Trying substitutions in a minibinder against a Bacillota protein

The target was a pyridoxamine 5'-phosphate oxidase putative domain-containing protein from Bacillota.

Target sequence: MKSKIEIADYINSCNKCFAAFLGDENYLQVFSIKFFNMKKDTLIIGLKDKDLKEFDKLSNHKIAITMWDKIKGYQIKGVKITEQLNGYEVTLDSYKNYLENRGVNCKDITFINYHIKAIYHVTPGKYAGKKVEMEV

Starting binder: MTREEARERVERFRESIREDTDDDEERQIQLANYLVFVASILNGDLDDVSIRVSAGSTVEEILEALLRQ

Predicted complex (target, then binder):
């Protein structure tokens, strides 16, 4: 059983990421996400203007997001956090600082915060498709 | 990973999320997202693209559509 910290560290190091949302008229929209961070039970995604326009057309209350490197990865499902939370503010500031230290201009990025409901294994093998066991 | 193995993984994933939730919207977005991952493994990386997947399609139909991209 892996710790939540080990999973978050791996997820945050992944360079492949697709998120899925409910679209209109029997379509699901899946698009790549370049800015994402998991800390504790929170997932933050960052969207630039071009992606935000498409995102705003979608039902974005629920998210499924898969992060992977090569073939190893996880899928997170979450629900949008619509209220200001103290833990969220600390996590967002830390992630913004990390990005700014790498030369990213966070003024061009809109951040959306999700509560993590569950994490699934996507790595091929015995556990593929199984829910990650995490302590309550 | 072969196409047959991919199909098996998708069905296992479908069963897992069915056990976890009765919310059809959650199941649809989770499945679509997993299929894109599988397609990426089968064909190599899918670059920075926005992909529309039909919500009413079967697993096979979605996978074939993704593999044509």
């Amino acid at each position: 059983m892996k710790s939540k910290i080990e999973i978050a560290d791996y997820i945050n190091s992944c360079n492949k990421c697709f998120a899925a949302f409910l679209g209109d008229e029997n379509y699901l929209q899946v698009f790549s996400i370049k800015f994402f961070n998991m800390k504790k039970d929170t997932l933050i995604i960052g969207l630039k203007d071009k992606d935000l326009k498409e995102f705003d057309k979608l039902s974005n209350h629920k998210i499924a997001i898969t992060m992977w490197d090569k073939i190893k990865g996880y899928q997170i499902k979450g629900v949008k956090i619509t209220e200001q939370l103290n833990g969220y503010e600390v996590t967002l500031d830390s992630y913004k600082n990390y990005l700014e230290n790498r030369g990213v201009n966070c003024k061009d990025i809109t951040f959306i915060n999700y509560h993590i409901k569950a994490i699934y294994h996507v790595t091929p093998g015995k556990y593929a498709g199984k829910k990650v066991e995490m302590e309550v | 990973m072969t196409r047959e193995e991919a199909r098996e993984r998708v069905e296992r994933f479908r069963e897992s999320i069915r056990e976890d939730t009765d919310d059809d919207e959650e199941r649809q977005i989770q499945l679509a997202n997993y299929l894109v991952f599988v397609a990426s493994i089968l064909n190599g990386d899918l670059d920075d693209v926005s992909i529309r997947v039909s919500a009413g399609s079967t697993v096979e139909e979605i996978l074939e559509a993704l593999l044509r991209q």

All structures and binding effects here were computed rather than measured, and could be mistaken.

1. The first substitution was D to Y at binder position 20, where the aspartate formed salt bridges with target K77 and K131 and hydrogen-bonded to target Y120. With it, predicted binding appeared greatly diminished, and the starting design remained the baseline. The tyrosine lay against target Y120 and K131 without those polar bonds, suggesting that ring packing could not replace a carboxylate among lysines.

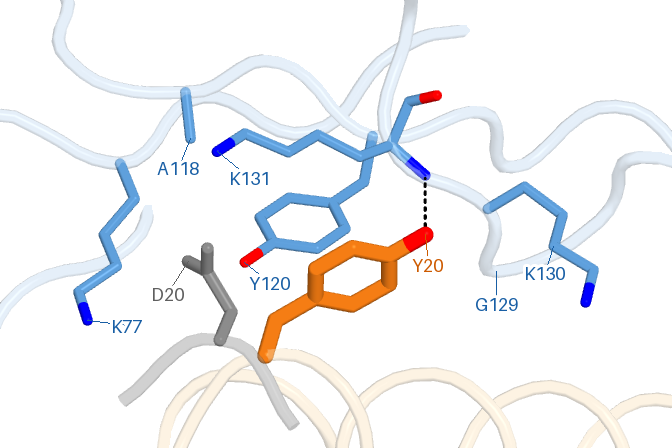
D to Y at position 20 near target K77, Y120 and K131, with the old side chain gray, the new one orange and target residues blue. Throughout, dashed lines are the polar contacts of just the one model drawn; only those that persist from model to model count as bonds in the text.

2. Next came S to W at position 16, whose serine hydrogen-bonded to the backbone of target G129. This version was predicted to bind more loosely and was dropped. The tryptophan rested on target G129 and K130 but made no hydrogen bond, probably a poor trade beside exposed backbone.

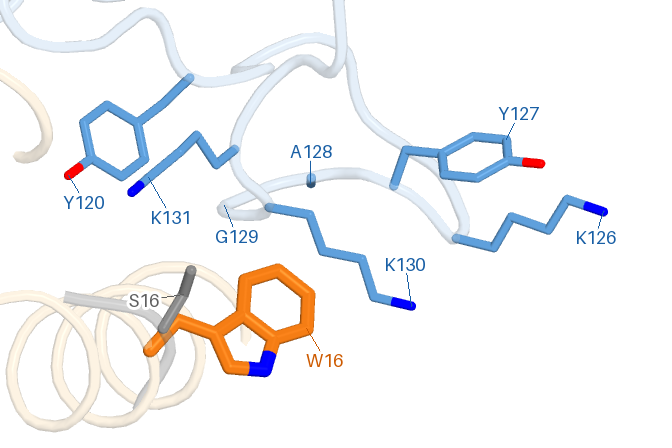
S to W at position 16, beside target residues K126 to K131.

3. This trial combined R to V at position 12, F to Q at 13 and S to L at 54. R12 had hydrogen-bonded to the backbone of target G125, K126 and A128, F13 lay against target Q75, Y120 and G129, and S54 grazed target N26. Much predicted affinity was lost, so the baseline stayed. No reliable complex emerged, leaving the responsible substitution unknown.

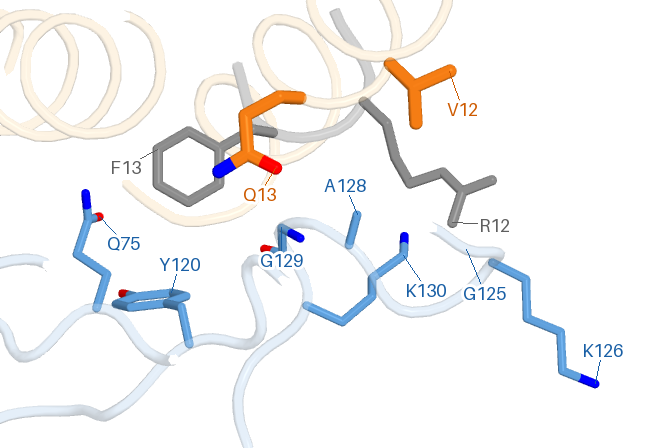
R to V at position 12 and F to Q at 13, near target Y120, K126 and G129.

4. D to S at position 45 replaced a loop residue salt-bridged to target K16. Predicted target engagement was comparable to the baseline, which was kept. The serine found no lasting contact, so that bridge probably contributed little.

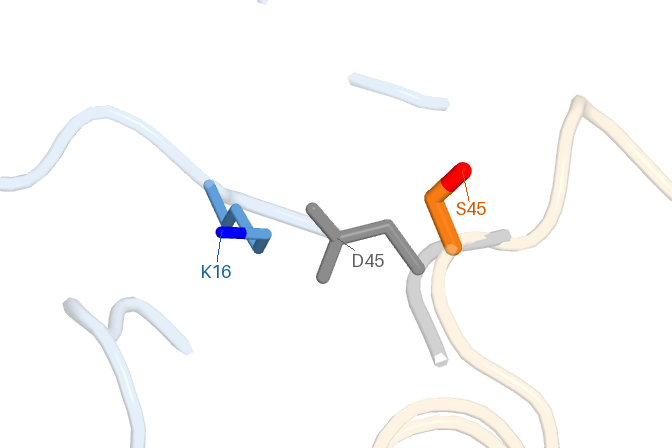
D to S at position 45, with target K16.

5. Q to E at position 30 came with V to I at 36 and S to H at 50. Q30 and S50 had hydrogen-bonded to target Q75 and Q29 respectively, while V36 touched target F18 and V30. Predicted binding was far lower, and the set was discarded. The binder's placement became too uncertain for contacts to explain why.

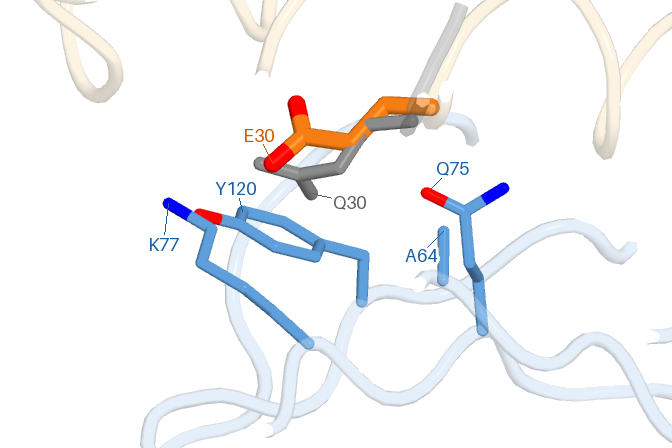
Q to E at position 30, near target A64, Q75 and K77.

6. The substitutions were E to S at position 26, I to V at 41 and D to L at 48. E26 had paired with target K77 and K117, I41 touched target I71, and D48 brushed target S32. Modeling suggested much looser binding, with no dependable pose, and the baseline stood. Removing a negative charge beside lysines may have hurt, but that was not tested alone.

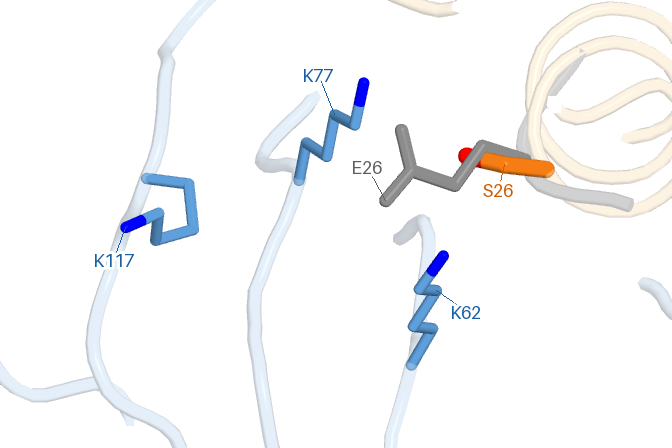
E to S at position 26, with target K62, K77 and K117.

7. E to A at position 26 joined V to P at 49 and A to L at 55. E26 had its lysine partners, V49 skimmed target F18 and V30 to S32, and A55 bonded backbone to backbone with target N26. With these substitutions, predicted binding appeared sharply diminished, and none was kept. No convincing complex formed. Losing the charge or proline's backbone restrictions could have contributed.

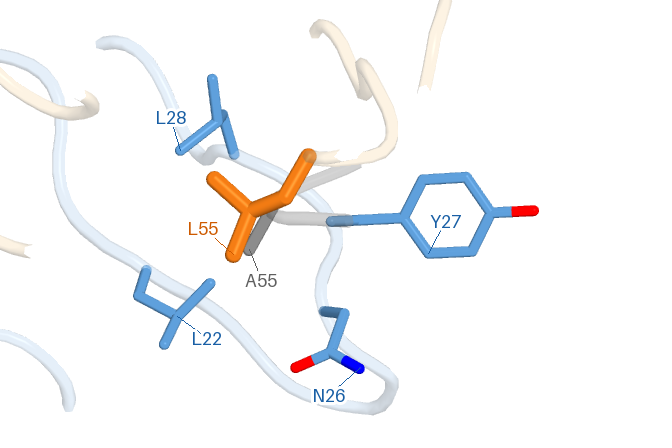
A to L at position 55, near target L22, N26 and L28.

8. This trial made V to I at positions 49 and 53, and G to L at 56. V49 touched the target only lightly, V53 paired its backbone with target L28, and G56 had no steady partner. The variant was predicted to bind far more loosely and was set aside. Each side chain had grown, but without a trustworthy pose, crowding remained a guess.

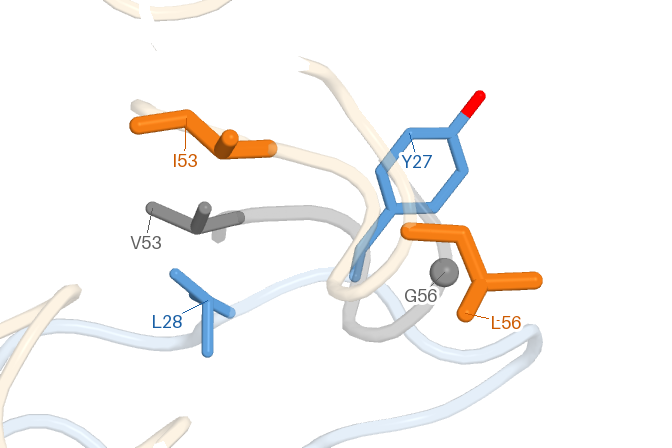
V to I at position 53 and G to L at 56, with target Y27 and L28.

9. I to Y at position 29 accompanied A to Y at 55 and G to N at 56. I29 had nestled among target A20 to L22 and K62 to A64, A55 touched target N26 and L28, and G56 had no regular contact. Predicted affinity fell steeply, leaving the baseline unchanged. No reliable pose emerged; tyrosine may have been too bulky at 29, though the others could have been responsible.

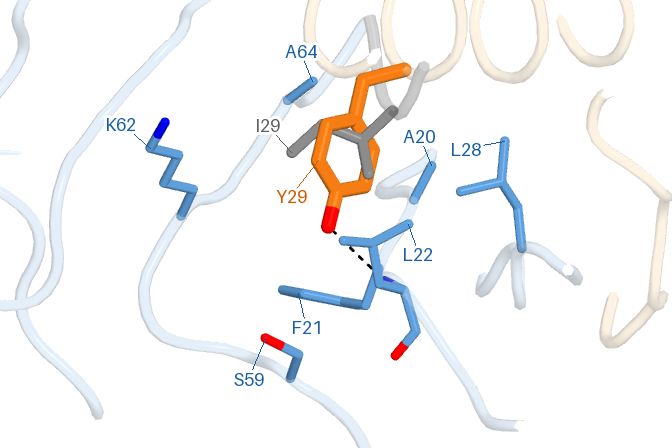
I to Y at position 29, among target A20, L22, K62 and A64.

10. Next were R to E at position 12, D to Y at 23 and R to Y at 52. R12 had bonded to the target's backbone around K126, D23 paired with target K62, and R52 lay on target Y27. Predicted engagement was greatly reduced, and the baseline stayed. The binder had no settled position, so contacts could not single out a cause.

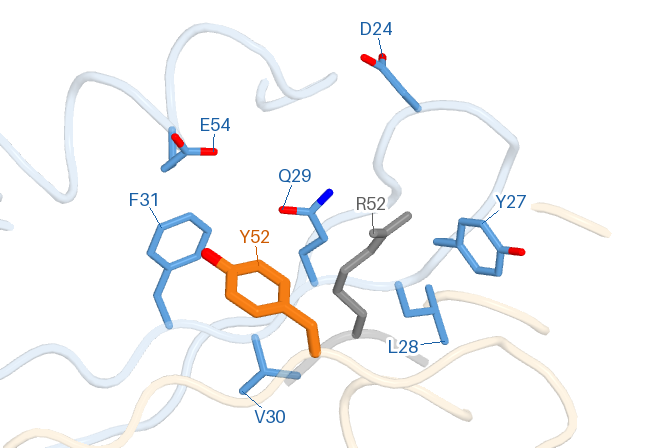
R to Y at position 52, near target Y27, Q29 and E54.

11. S to N at position 16 replaced the serine bonded to target G129's backbone. Predicted binding was higher, and this became the baseline. The asparagine hydrogen-bonded to the backbone of target K126 and A128 and touched G129 and K130, while binder E19 gained a salt bridge to target K130. The amide's longer reach probably suited this loop.

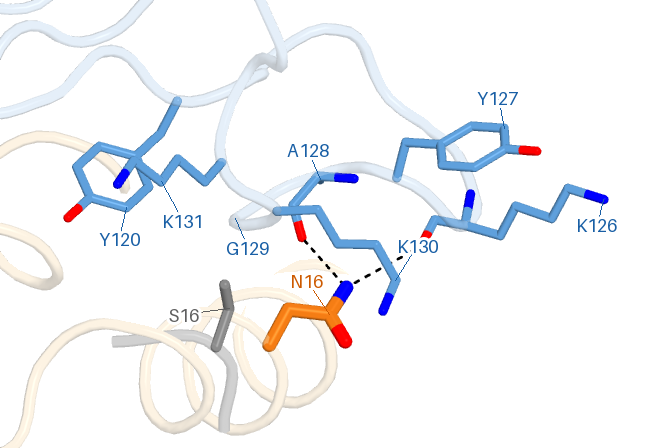
S to N at position 16, near target K126, A128, G129 and K130.

12. N to A at position 33 came with F to Y at 37 and A to L at 55. In this baseline, N33 bonded to the backbone of target A20 and A64, F37 touched target T66, W68, V122 and P124, and A55 grazed target N26. The modeled complex suggested tighter binding, and all three were carried forward. A33 sat on target A64, its backbone bonding to target T66. Y37 added a hydrogen bond to target I71's backbone. L55 covered target N26 to L28 and paired backbones with N26. Credit could not be divided, but L55 was evidently tolerable here despite trial 7.

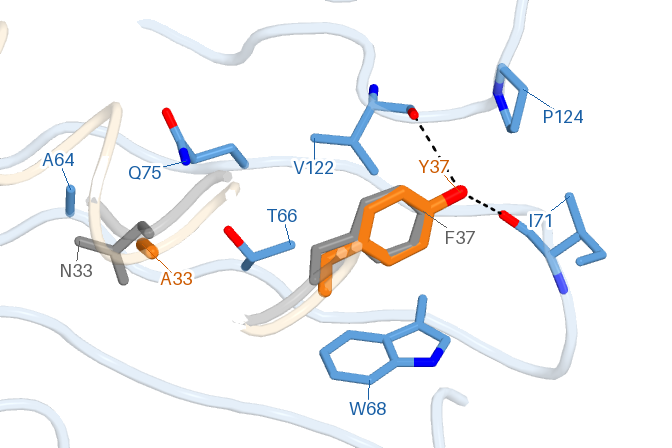
N to A at position 33 and F to Y at 37, near target A64, T66, W68 and I71.

13. N to D at position 16 changed the amide that bonded to target A128's backbone. With aspartate, predicted binding appeared diminished, so N16 stayed. D16 formed a salt bridge with target K130, but its backbone contact disappeared, as did binder E19's bridge to that lysine. A carboxylate cannot donate hydrogen bonds, which likely mattered here.

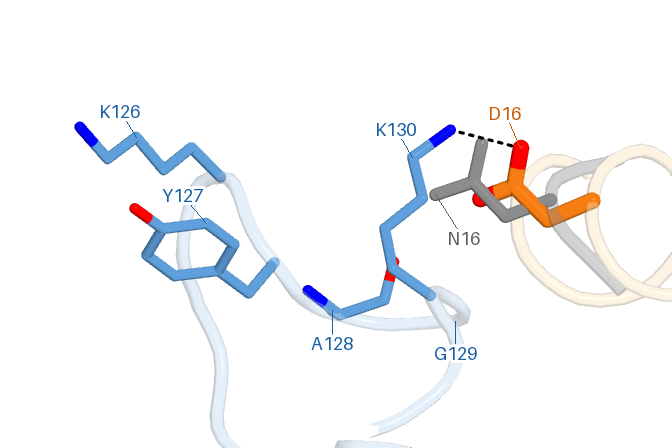
N to D at position 16, near target A128, G129 and K130.

14. D to S at position 47 altered a loop residue that just reached target F18. The variant was predicted to bind about as well as the baseline and was not adopted. Serine made no steady contact, suggesting there had been little to lose.

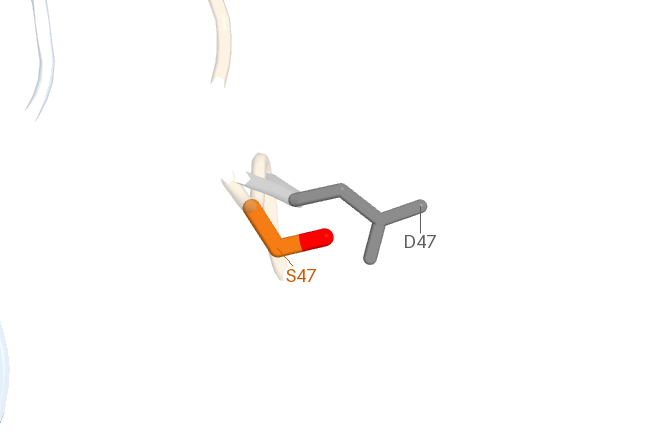
D to S at position 47, with no target residue close enough to draw.

15. Y to K at position 37 was paired with S to D at 50. Y37 had touched target T66, W68, I71 and V122 and bonded to I71's backbone; S50 bonded to target Q29 and touched target F31. Predicted affinity was gained, giving a new baseline. K37 kept the I71 bond and the packing on W68 and V122, plausibly through its amine and hydrocarbon stem. D50 kept the serine's contacts, and binder D47 and V49 newly engaged target S32 and V30. Neither substitution could be credited alone.

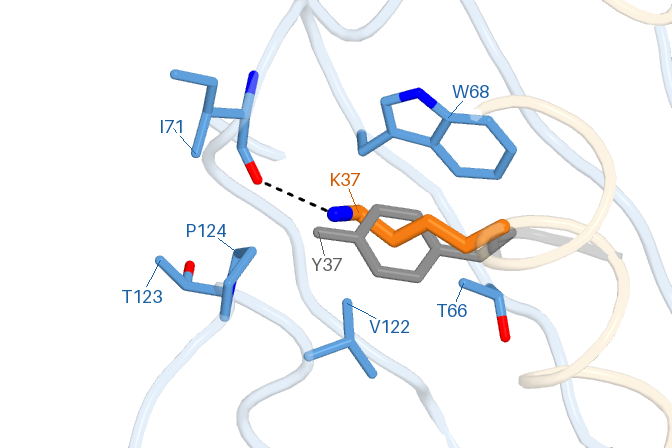
Y to K at position 37, near target W68, I71 and V122.

16. D to N at position 47 changed a residue whose backbone now bonded to target S32. Predicted engagement was comparable, and the baseline was retained. N47 added a hydrogen bond to target K16 while binder D45 lost its bridge there, perhaps an even exchange.

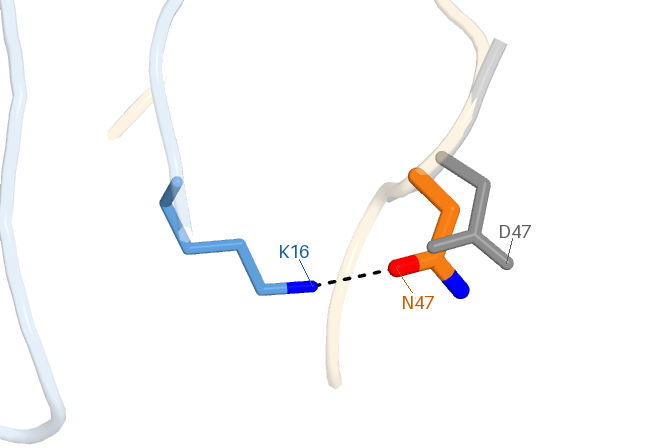
D to N at position 47, with target K16.

17. T to V at position 21 came with K to Y at 37. T21 had hydrogen-bonded to target K77 and Y120, while K37 engaged target W68, I71 and V122. Predicted binding was lower, and both were rejected. Y37 packed more widely and kept the I71 bond, but V21, lacking a hydroxyl, only skimmed threonine's partners. Either substitution could have been responsible.

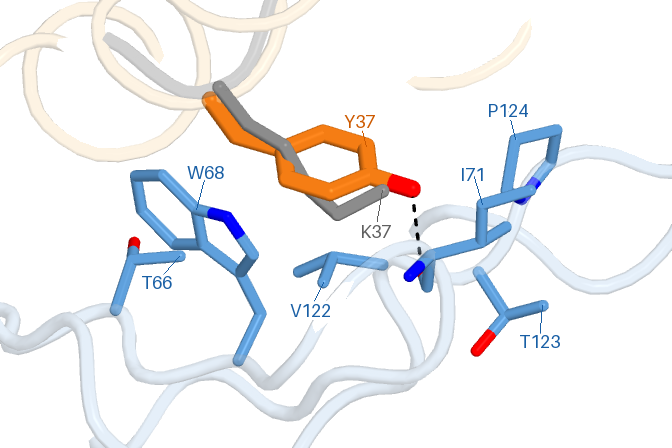
K to Y at position 37, near target W68, I71, V122 and P124.

18. E to D at position 19 joined Y to M at 34. E19 had formed a salt bridge with target K130, and Y34 rested on target V122. Modeling suggested looser binding, so the baseline stood. D19 lost steady contact, probably being too short, and M34 only brushed the target. Their separate costs were unknown.

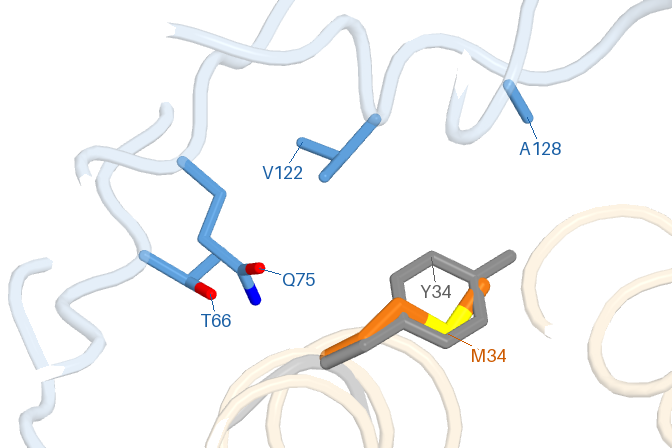
Y to M at position 34, near target T66, Q75 and V122.

The best design came from trial 15, carrying N16, A33, K37, D50 and L55. It was predicted to bind far better than the start, with a confidently modeled interface.

Final binder: MTREEARERVERFRENIREDTDDDEERQIQLAAYLVKVASILNGDLDDVDIRVSLGSTVEEILEALLRQ

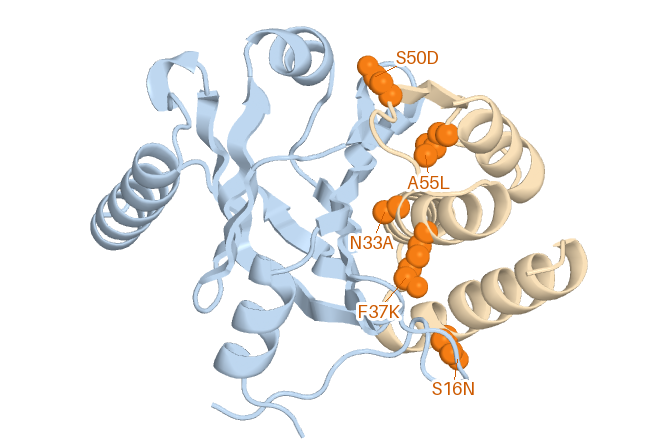
The final complex, with the target pale blue, the binder pale orange and side chains that differ from the start as orange spheres.

The predictions favored polar chemistry along the binder's first helix. The clearest single-substitution evidence supported asparagine at 16, facing the target's loop backbone, over serine, tryptophan or aspartate, and aspartate over tyrosine at 20. Binder E19, T21 and E26 also paired with target lysines, though their value was never isolated.

On the second helix, the favored model used binder I29 and a small A33 against target A64, Q30 bonding to target Q75, Y34 on target V122, and K37 crossing target W68 to reach I71's backbone. Binder residues 49 to 55 paired backbones with target N26 to S32, with a polar side chain at 50 and leucine at 55. Positions 45 and 47 tolerated the small polar replacements tried. The predictions argued against trading hydrogen bonds or lysine-facing charges for bulky rings, and against giving up the amide at 16 merely to add a salt bridge.